# Designing a nanobody against an Enterococcus iron chaperone

The target was an iron chaperone from Enterococcus.

Target sequence: MDAYLHAQPLARQEILTKVRQLIRQGAPEAIEKISYGMPTFWQGENVVHFANFKHHLGFYPTPEAISHFANQLTDYKTSKGAVQFPYSQAIPYELIGDITRWKVAQMEKK

Starting nanobody, numbered sequentially along the chain: QVQLQESGGGLVQAGGSLRLSCAASGNTDNIAIMGWYRQAPGKEREFVAAIDYDGNTEYADSVKGRFTISRDNAKNTVYLQMNSLKPEDTAVYYCASDDGKYWGQGTQVTVSS

Predicted starting complex, target first:
């Protein structure tokens, strides 16, 4: 996780560090690791991935989370299990935290 | 569940090229990210490349500029174009998906000097 963040452009490191912190707060029992070359939070299975891309933050909370939060994601490009948060807009840190908490809650009901 | 089938491995001379394919079947609705890992004899499995449904990609540093990952969403198939191959690229290449606990069976790539 740290190596990934430090390899990113300096202008992105602050945003990515804050994203990491918000996800950790929403998944306090999750282990940080790298999967598919991406920062990943894991708690018996993958909770979420995120990644820095040139013009957007990629967030991968699974298809169930994308569907559940669809009404709050209408301003963003979404696809199968993924949402793109463009850096040209403010990053929705609170929403990232909300999605993460919801995902953990679903996993714990199993 | 998801089944992953790799193909396209083989023997190639250094400096040559190969194209690997991974077809996904079964319940693919839960796959956001597909990727390739490889394992050389006596080494741990290592990440090679990944791609999401929208075409965003990640590469290991050791393959950047030489390998290109792509996908055909209509066929649920991911490709790995491997150029400028080196003997160090010799490994079994495995396809993986981010929703499953299953890997493909692997396809052998052997790069001779």
């Amino acid at each position: 996780m740290d190596a990934y963040l430090h390899a990113q452009p300096l202008a992105r490191q602050e945003i990515l560090t804050k994203v990491r912190q918000l996800i950790r707060q929403g998944a306090p029992e999750a282990i940080e690791k790298i999967s598919y070359g991406m920062p990943t939070f894991w708690q018996g299975e993958n909770v979420v991935h995120f990644a820095n891309f040139k013009h957007h933050l990629g967030f991968y909370p699974t298809p169930e989370a994308i569907s559940h939060f669809a009404n709050q994601l209408t301003d963003y490009k979404t696809s199968k299990g993924a949402v793109q948060f463009p850096y040209s807009q403010a990053i929705p840190y609170e929403l990232i935290g909300d999605i993460t908490r919801w995902k953990v809650a679903q996993m714990e009901k199993k | 569940q998801v089944q992953l089938q790799e193909s396209g491995g083989g023997l190639v001379q250094a400096g040559g090229s190969l194209r690997l394919s991974c077809a996904a079947s079964g319940n693919t609705d839960n796959i956001a990210i597909m990727g390739w890992y490889r394992q050389a004899p006596g080494k741990e499995r290592e990440f090679v490349a990944a791609i999401d449904y929208d075409g965003n990609t990640e590469y290991a540093d050791s393959v950047k500029g030489r390998f290109t990952i792509s996908r055909d969403n209509a066929k649920n198939t991911v490709y790995l174009q491997m150029n400028s191959l080196k003997p160090e690229d010799t490994a079994v290449y495995y396809c993986a998906s981010d929703d499953g606990k299953y890997w493909g069976q692997g396809t052998q790539v052997t790069v001779s000097s």

All structures and binding effects here were predicted by a computer model, not measured.

## Step 1: D29S, E58V and D98N

The binder's Asp29 (CDR1) grazed target Pro63 and Lys80, and its Glu58 (CDR2) rested against Gly37 and Met38. Asp98 (CDR3) hydrogen-bonded through its backbone to target Tyr36 and Asn46.

Per the model, these changes probably left recognition of the target intact, and the parent sequence stayed. Val58 also reached target Phe53, while Asn98 lost the bond to Asn46 and the binder's Asp99 formed one. Gains and losses may have cancelled.

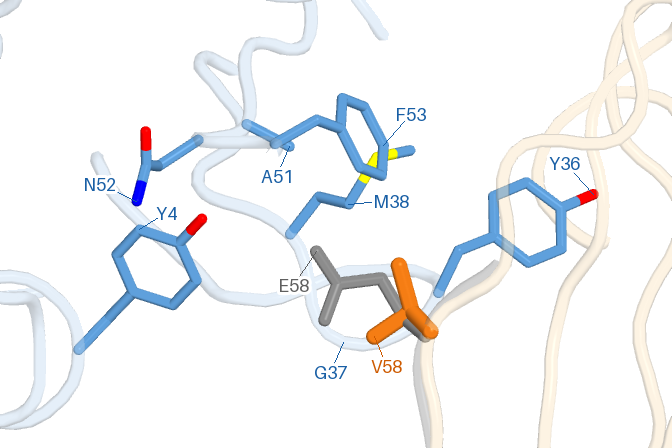
E58V near target Gly37, Met38 and Phe53, with the old side chain gray, the new one orange and target residues blue. These views use one predicted model apiece and draw its polar contacts as dashes; only those that persist from model to model count as bonds in the text.

## Step 2: N56A and D99R

The binder's Asn56 (CDR2) lay against target Phe53, while Asp99 (CDR3) had no lasting partner.

Per the model, the pair probably lowered affinity sharply. Ala56 still met Phe53, and Arg99 formed a salt bridge with target Glu64, but the binder's hydrogen bonds to Gln84 and Asn46 disappeared. Either change could have been responsible.

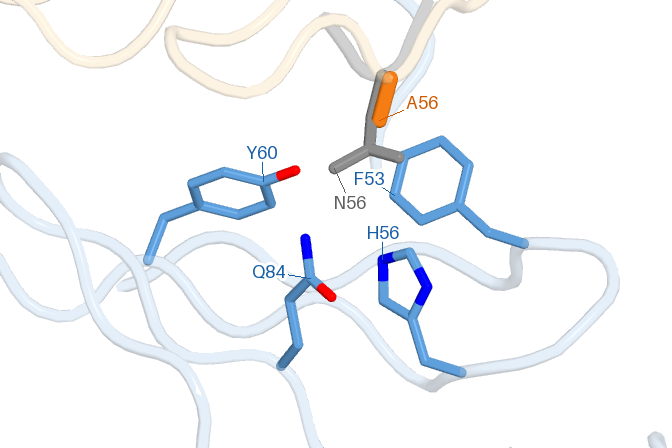
N56A with target Phe53, His56, Tyr60 and Gln84.

## Step 3: N30Y, E58R and D98T

The binder's Asn30 (CDR1) brushed target Pro63 and Lys80. Glu58 touched target Gly37 and Met38, and Asp98 bonded to Tyr36 and Asn46.

This variant was predicted to bind far more weakly than the parent sequence. Tyr30 settled against target Pro63 and Arg58 spread to Tyr4 and Phe53, but Thr98 lost both backbone bonds. That loss, or a charge beside greasy side chains, may have outweighed the added contact.

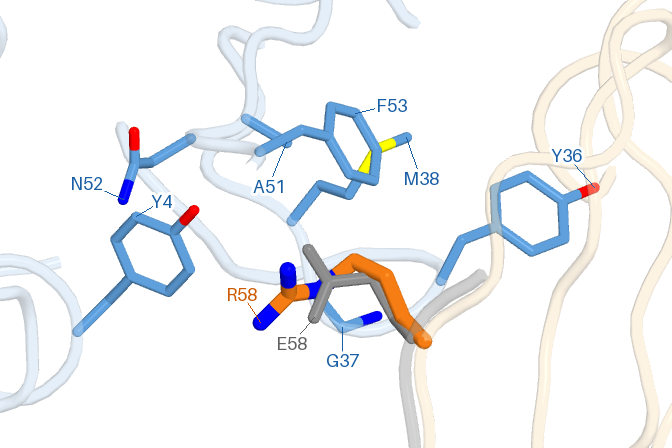
E58R among target Tyr4, Gly37, Met38 and Phe53.

## Step 4: D54S, D99E and G100E

The binder's Asp54 (CDR2) hydrogen-bonded to target Ser79 and Gln84. Neither Asp99 nor Gly100 in CDR3 engaged the target consistently.

The variant was modelled as binding more strongly and became the parent sequence. Ser54 kept only the Ser79 bond. Glu99 hydrogen-bonded to target Asn46 and His49 and touched Thr62, Glu100 bonded to Ser35, and both backbones bonded to Tyr36. Glutamate's reach probably helped anchor CDR3 to these polar groups, though no change was isolated.

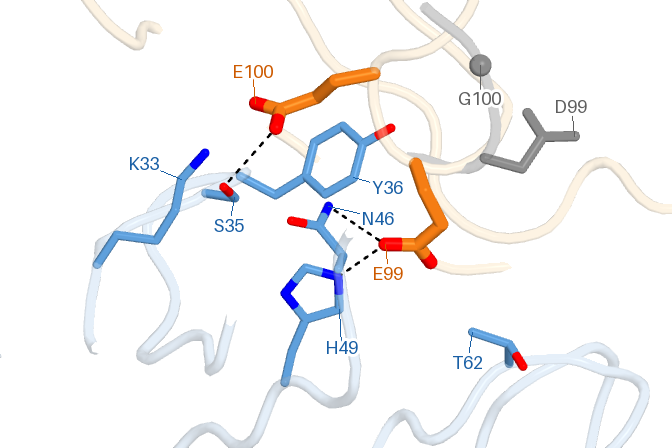
D99E and G100E with target Ser35, Tyr36, Asn46, His49 and Thr62.

## Step 5: D98H and E99D

The binder's Asp98 now only skimmed target Tyr36, whereas Glu99 engaged Tyr36, Asn46, His49 and Thr62.

Predicted affinity went down steeply. His98 made a backbone bond to target Tyr36. Asp99 still hydrogen-bonded to Asn46 and His49, but lost its backbone bond to Asn46 and its close fit with His49 and Thr62. Aspartate, one carbon shorter, may have lacked the reach, although His98 could share the blame.

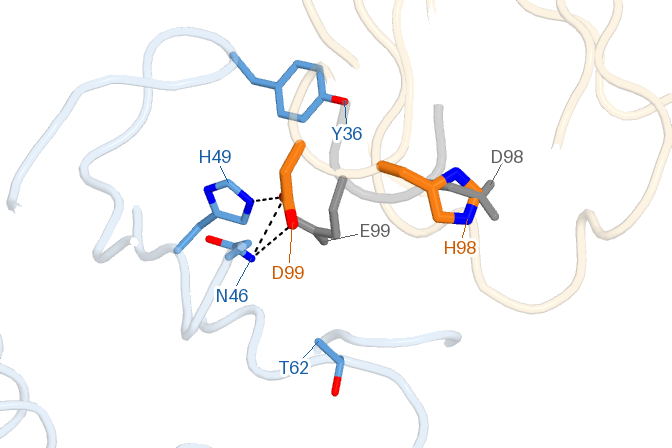
E99D and D98H with target Tyr36, Asn46, His49 and Thr62.

## Step 6: T57V and E99H

The binder's Thr57 (CDR2) lay at the edge of target Phe53, and Glu99 sat among Asn46, His49 and Thr62.

The variant's affinity probably sank far below the parent sequence's. Val57 remained peripheral. His99 kept the side-chain hydrogen bonds but lost target Thr62 and the backbone bond to Asn46. A stiff, largely neutral ring may have fitted this site less well than a flexible acid.

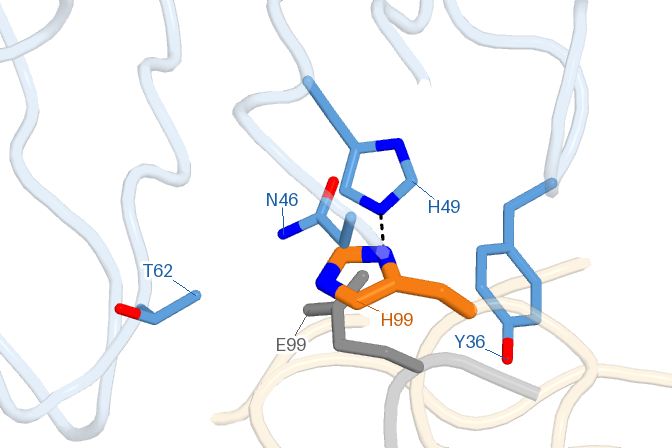
E99H with target Tyr36, Asn46, His49 and Thr62.

## Step 7: Y53A

The binder's Tyr53 (CDR2) leaned on the target loop at Ser79 and Lys80.

Per the model, Y53A probably impaired recognition of the target. Ala53 only brushed Ser79 and no longer reached Lys80. An aromatic ring can cover the hydrocarbon stem of a lysine, and a methyl group was probably too small to do so.

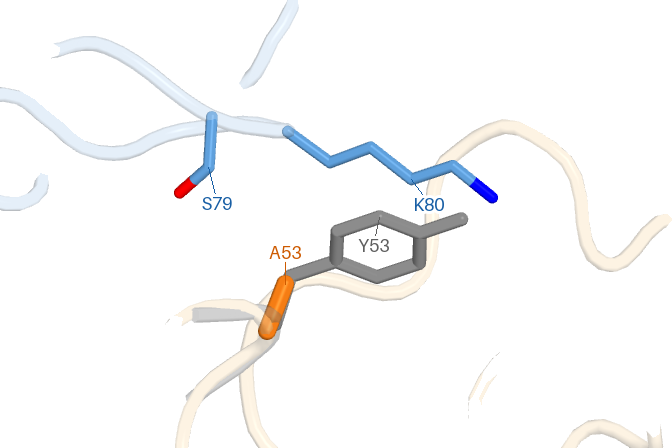
Y53A with target Ser79 and Lys80.

## Step 8: A50W, S97Y and E100V

The binder's Ala50 (CDR2) sat against target Tyr36, which Ser97 (CDR3) touched lightly. Glu100 bonded to both Ser35 and Tyr36.

Per the model, the trio probably cut affinity severely. The binder could not be placed reliably, so its new contacts were unknown. Plausibly, the large rings crowded target Tyr36, and valine's side chain could not have hydrogen-bonded to Ser35.

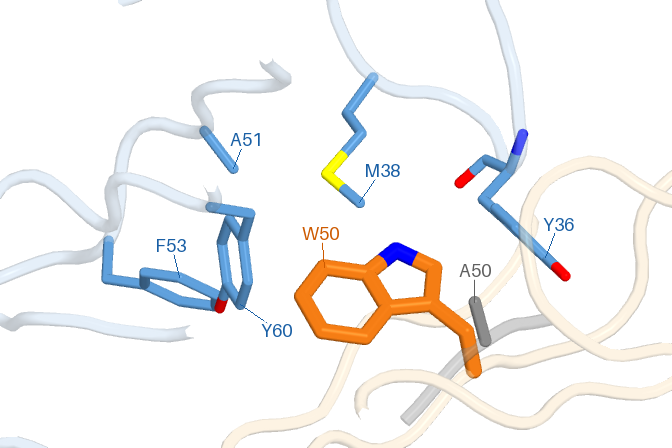
A50W with target Tyr36, Met38, Phe53 and Tyr60.

## Step 9: E99R

The binder's Glu99 hydrogen-bonded to target Tyr36, Asn46 and His49 and lay against Thr62.

Set against the parent sequence, the variant bound far more weakly in the prediction. Arg99 abandoned all those partners for a salt bridge with target Glu64, the pairing seen in step 2. This lone change suggested that the salt bridge was a poor exchange for glutamate's hydrogen-bond network.

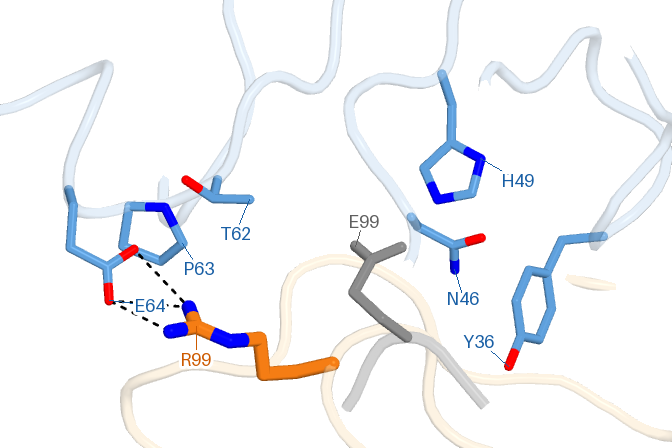
E99R with target Asn46, His49, Thr62 and Glu64.

## Step 10: D29I and D52H

The binder's Asp29 made a backbone bond to target Lys80, and Asp52 (CDR2) hydrogen-bonded to Tyr60.

The variant was expected to bind much less strongly. Ile29 preserved its backbone bond. His52 still touched target Tyr60 but bonded to the Lys80 backbone instead, while binder residues 53 and 54 lost their hold on Ser79. The bulkier histidine probably disturbed CDR2, though it was not tested alone.

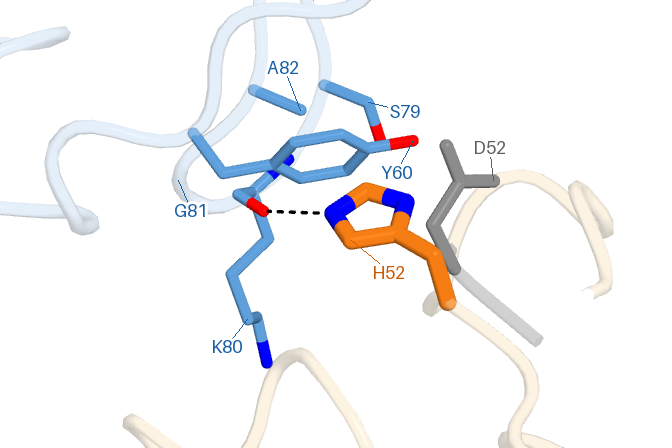
D52H with target Tyr60, Ser79, Lys80 and Ala82.

## Step 11: S97P, D98G and E100D

The binder's Ser97 and Asp98 both grazed target Tyr36, while Glu100 lay against it and bonded to it and to Ser35.

Predicted affinity fell a long way. Gly98 gained a backbone bond to target Tyr36, but the binder's Glu99 lost its own, and Asp100 traded Ser35 and Tyr36 for a salt bridge with Lys33. The shorter acid could explain the drop, as could a loop reshaped by proline and glycine.

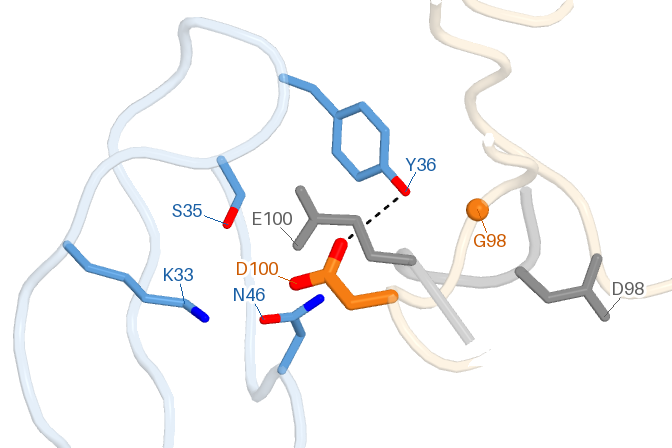
E100D and D98G with target Lys33, Ser35, Tyr36 and Asn46.

## Step 12: I31D

The binder's Ile31 (CDR1) made only glancing contact with target Lys80.

The variant's predicted affinity rose above that of the parent sequence, which it replaced. Asp31 formed a salt bridge with Lys80, and the backbone bond to that lysine shifted from the binder's Asp29 to Thr28. An acid probably suited this positive neighbour better than a hydrocarbon had, and here the salt bridge came without sacrificing a polar network.

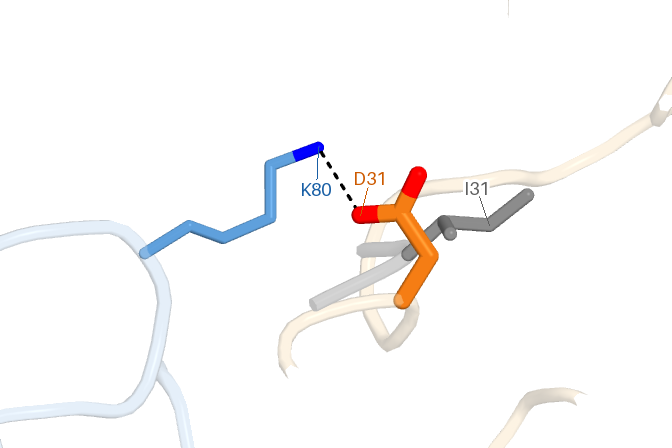
I31D with target Lys80.

## Step 13: D29S and E58V

The binder's Asp29 hovered near target Pro63 and Lys80, and Glu58 now rested only on Met38.

Per the model, the pair probably enhanced recognition of the target, and it was carried forward. Ser29 stayed peripheral, while Val58 nestled against target Gly37, Met38 and Phe53. A nonpolar side chain on a nonpolar patch was the likelier source of the gain. Both changes had appeared in step 1, where D98N or the earlier parent sequence may have masked their benefit.

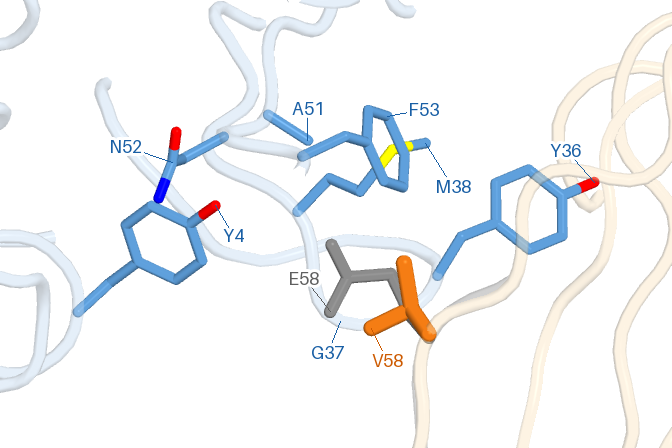
E58V with target Gly37, Met38 and Phe53.

## Step 14: T57F

The binder's Thr57 had only marginal contact with target Phe53.

Per the model, T57F probably did not alter affinity, and it was not kept. Phe57 came into no firmer contact than threonine had, suggesting that this position offered even a large ring little target surface.

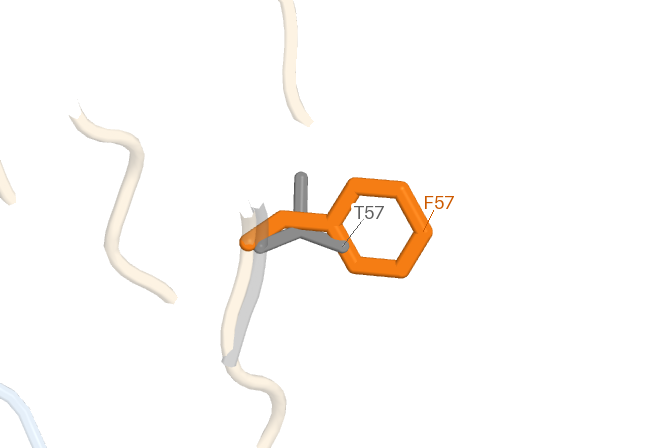
T57F, with no target residue near enough to draw.

## Step 15: T28R and S29Y

The binder's Thr28 (CDR1) bonded through its backbone to target Lys80, and Ser29 skimmed Pro63 and Lys80.

This variant was predicted to bind more weakly than the parent sequence. Neither new residue held on to the target. The binder's Lys101 gained a salt bridge with target Glu45, but Tyr53 lost Lys80 and Ser54 lost its bond to Ser79. Added bulk, or a positive charge near Lys80, may have loosened the grip on that loop.

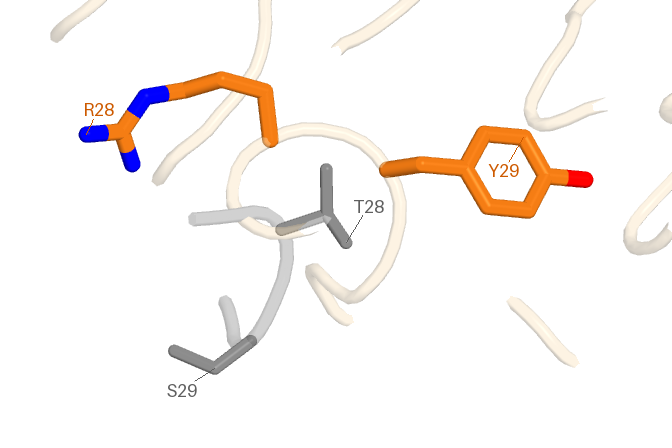
S29Y and T28R, with the old binder overlaid on the new pose and no target residue near enough to draw.

## Step 16: G35S

The binder's Gly35, at the end of CDR1, lightly touched target Tyr36.

The variant was modelled as binding far less strongly. Ser35 pressed against Tyr36, while the binder's Thr28 and Asp31 lost their bonds to target Lys80 and Ile33 lost His49. Glycine probably left room that the tyrosine needed, so even a small side chain may have shifted CDR1.

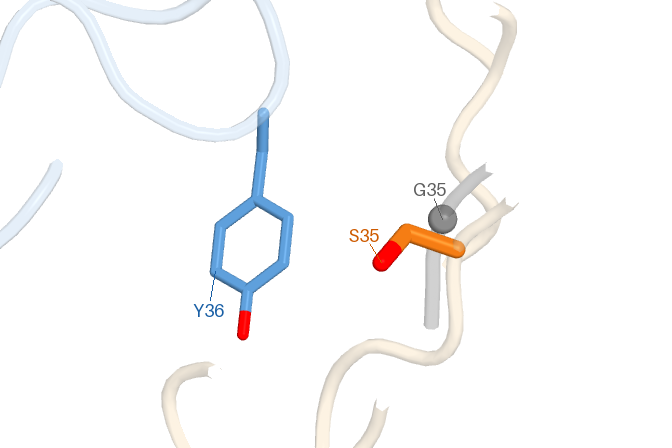
G35S with target Tyr36.

## What the target wants from a binder

The best design came from step 13 and carried D29S, I31D, D54S, E58V, D99E and G100E. It was predicted to bind far better than the starting nanobody, with a confidently modelled interface.

Final sequence: QVQLQESGGGLVQAGGSLRLSCAASGNTSNDAIMGWYRQAPGKEREFVAAIDYSGNTVYADSVKGRFTISRDNAKNTVYLQMNSLKPEDTAVYYCASDEEKYWGQGTQVTVSS

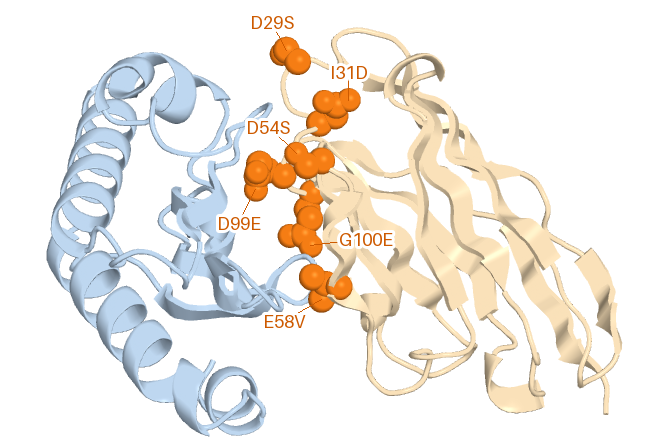
The final complex, with the target pale blue, the binder pale orange and side chains that differ from the start as orange spheres.

The predictions favored a binder that surrounded target Tyr36 without crowding it. The binder's Ile33, Phe47 and Ala50 lay against this residue, Tyr37 bonded to its backbone, and Gly35 appeared to leave it space. In CDR3, they favored glutamate at positions 99 and 100, long enough to engage target Asn46, His49 and Thr62 and to reach Ser35.

At the target's Ser79 and Lys80, the preferred arrangement was an acid at binder position 31, an aromatic ring at 53, a small hydrogen-bonding residue at 54 and a backbone bond from Thr28. The binder's Asp52 supplied a hydrogen bond to target Tyr60, and a compact hydrophobe at 58 suited the Met38 and Phe53 patch.

The clearest things to avoid, each tested alone, were serine in place of the binder's Gly35, arginine at 99 and alanine at 53. Variants with shortened CDR3 acids or extra bulk at 28, 29, 50 or 52 also fared poorly in the predictions, though always alongside other changes.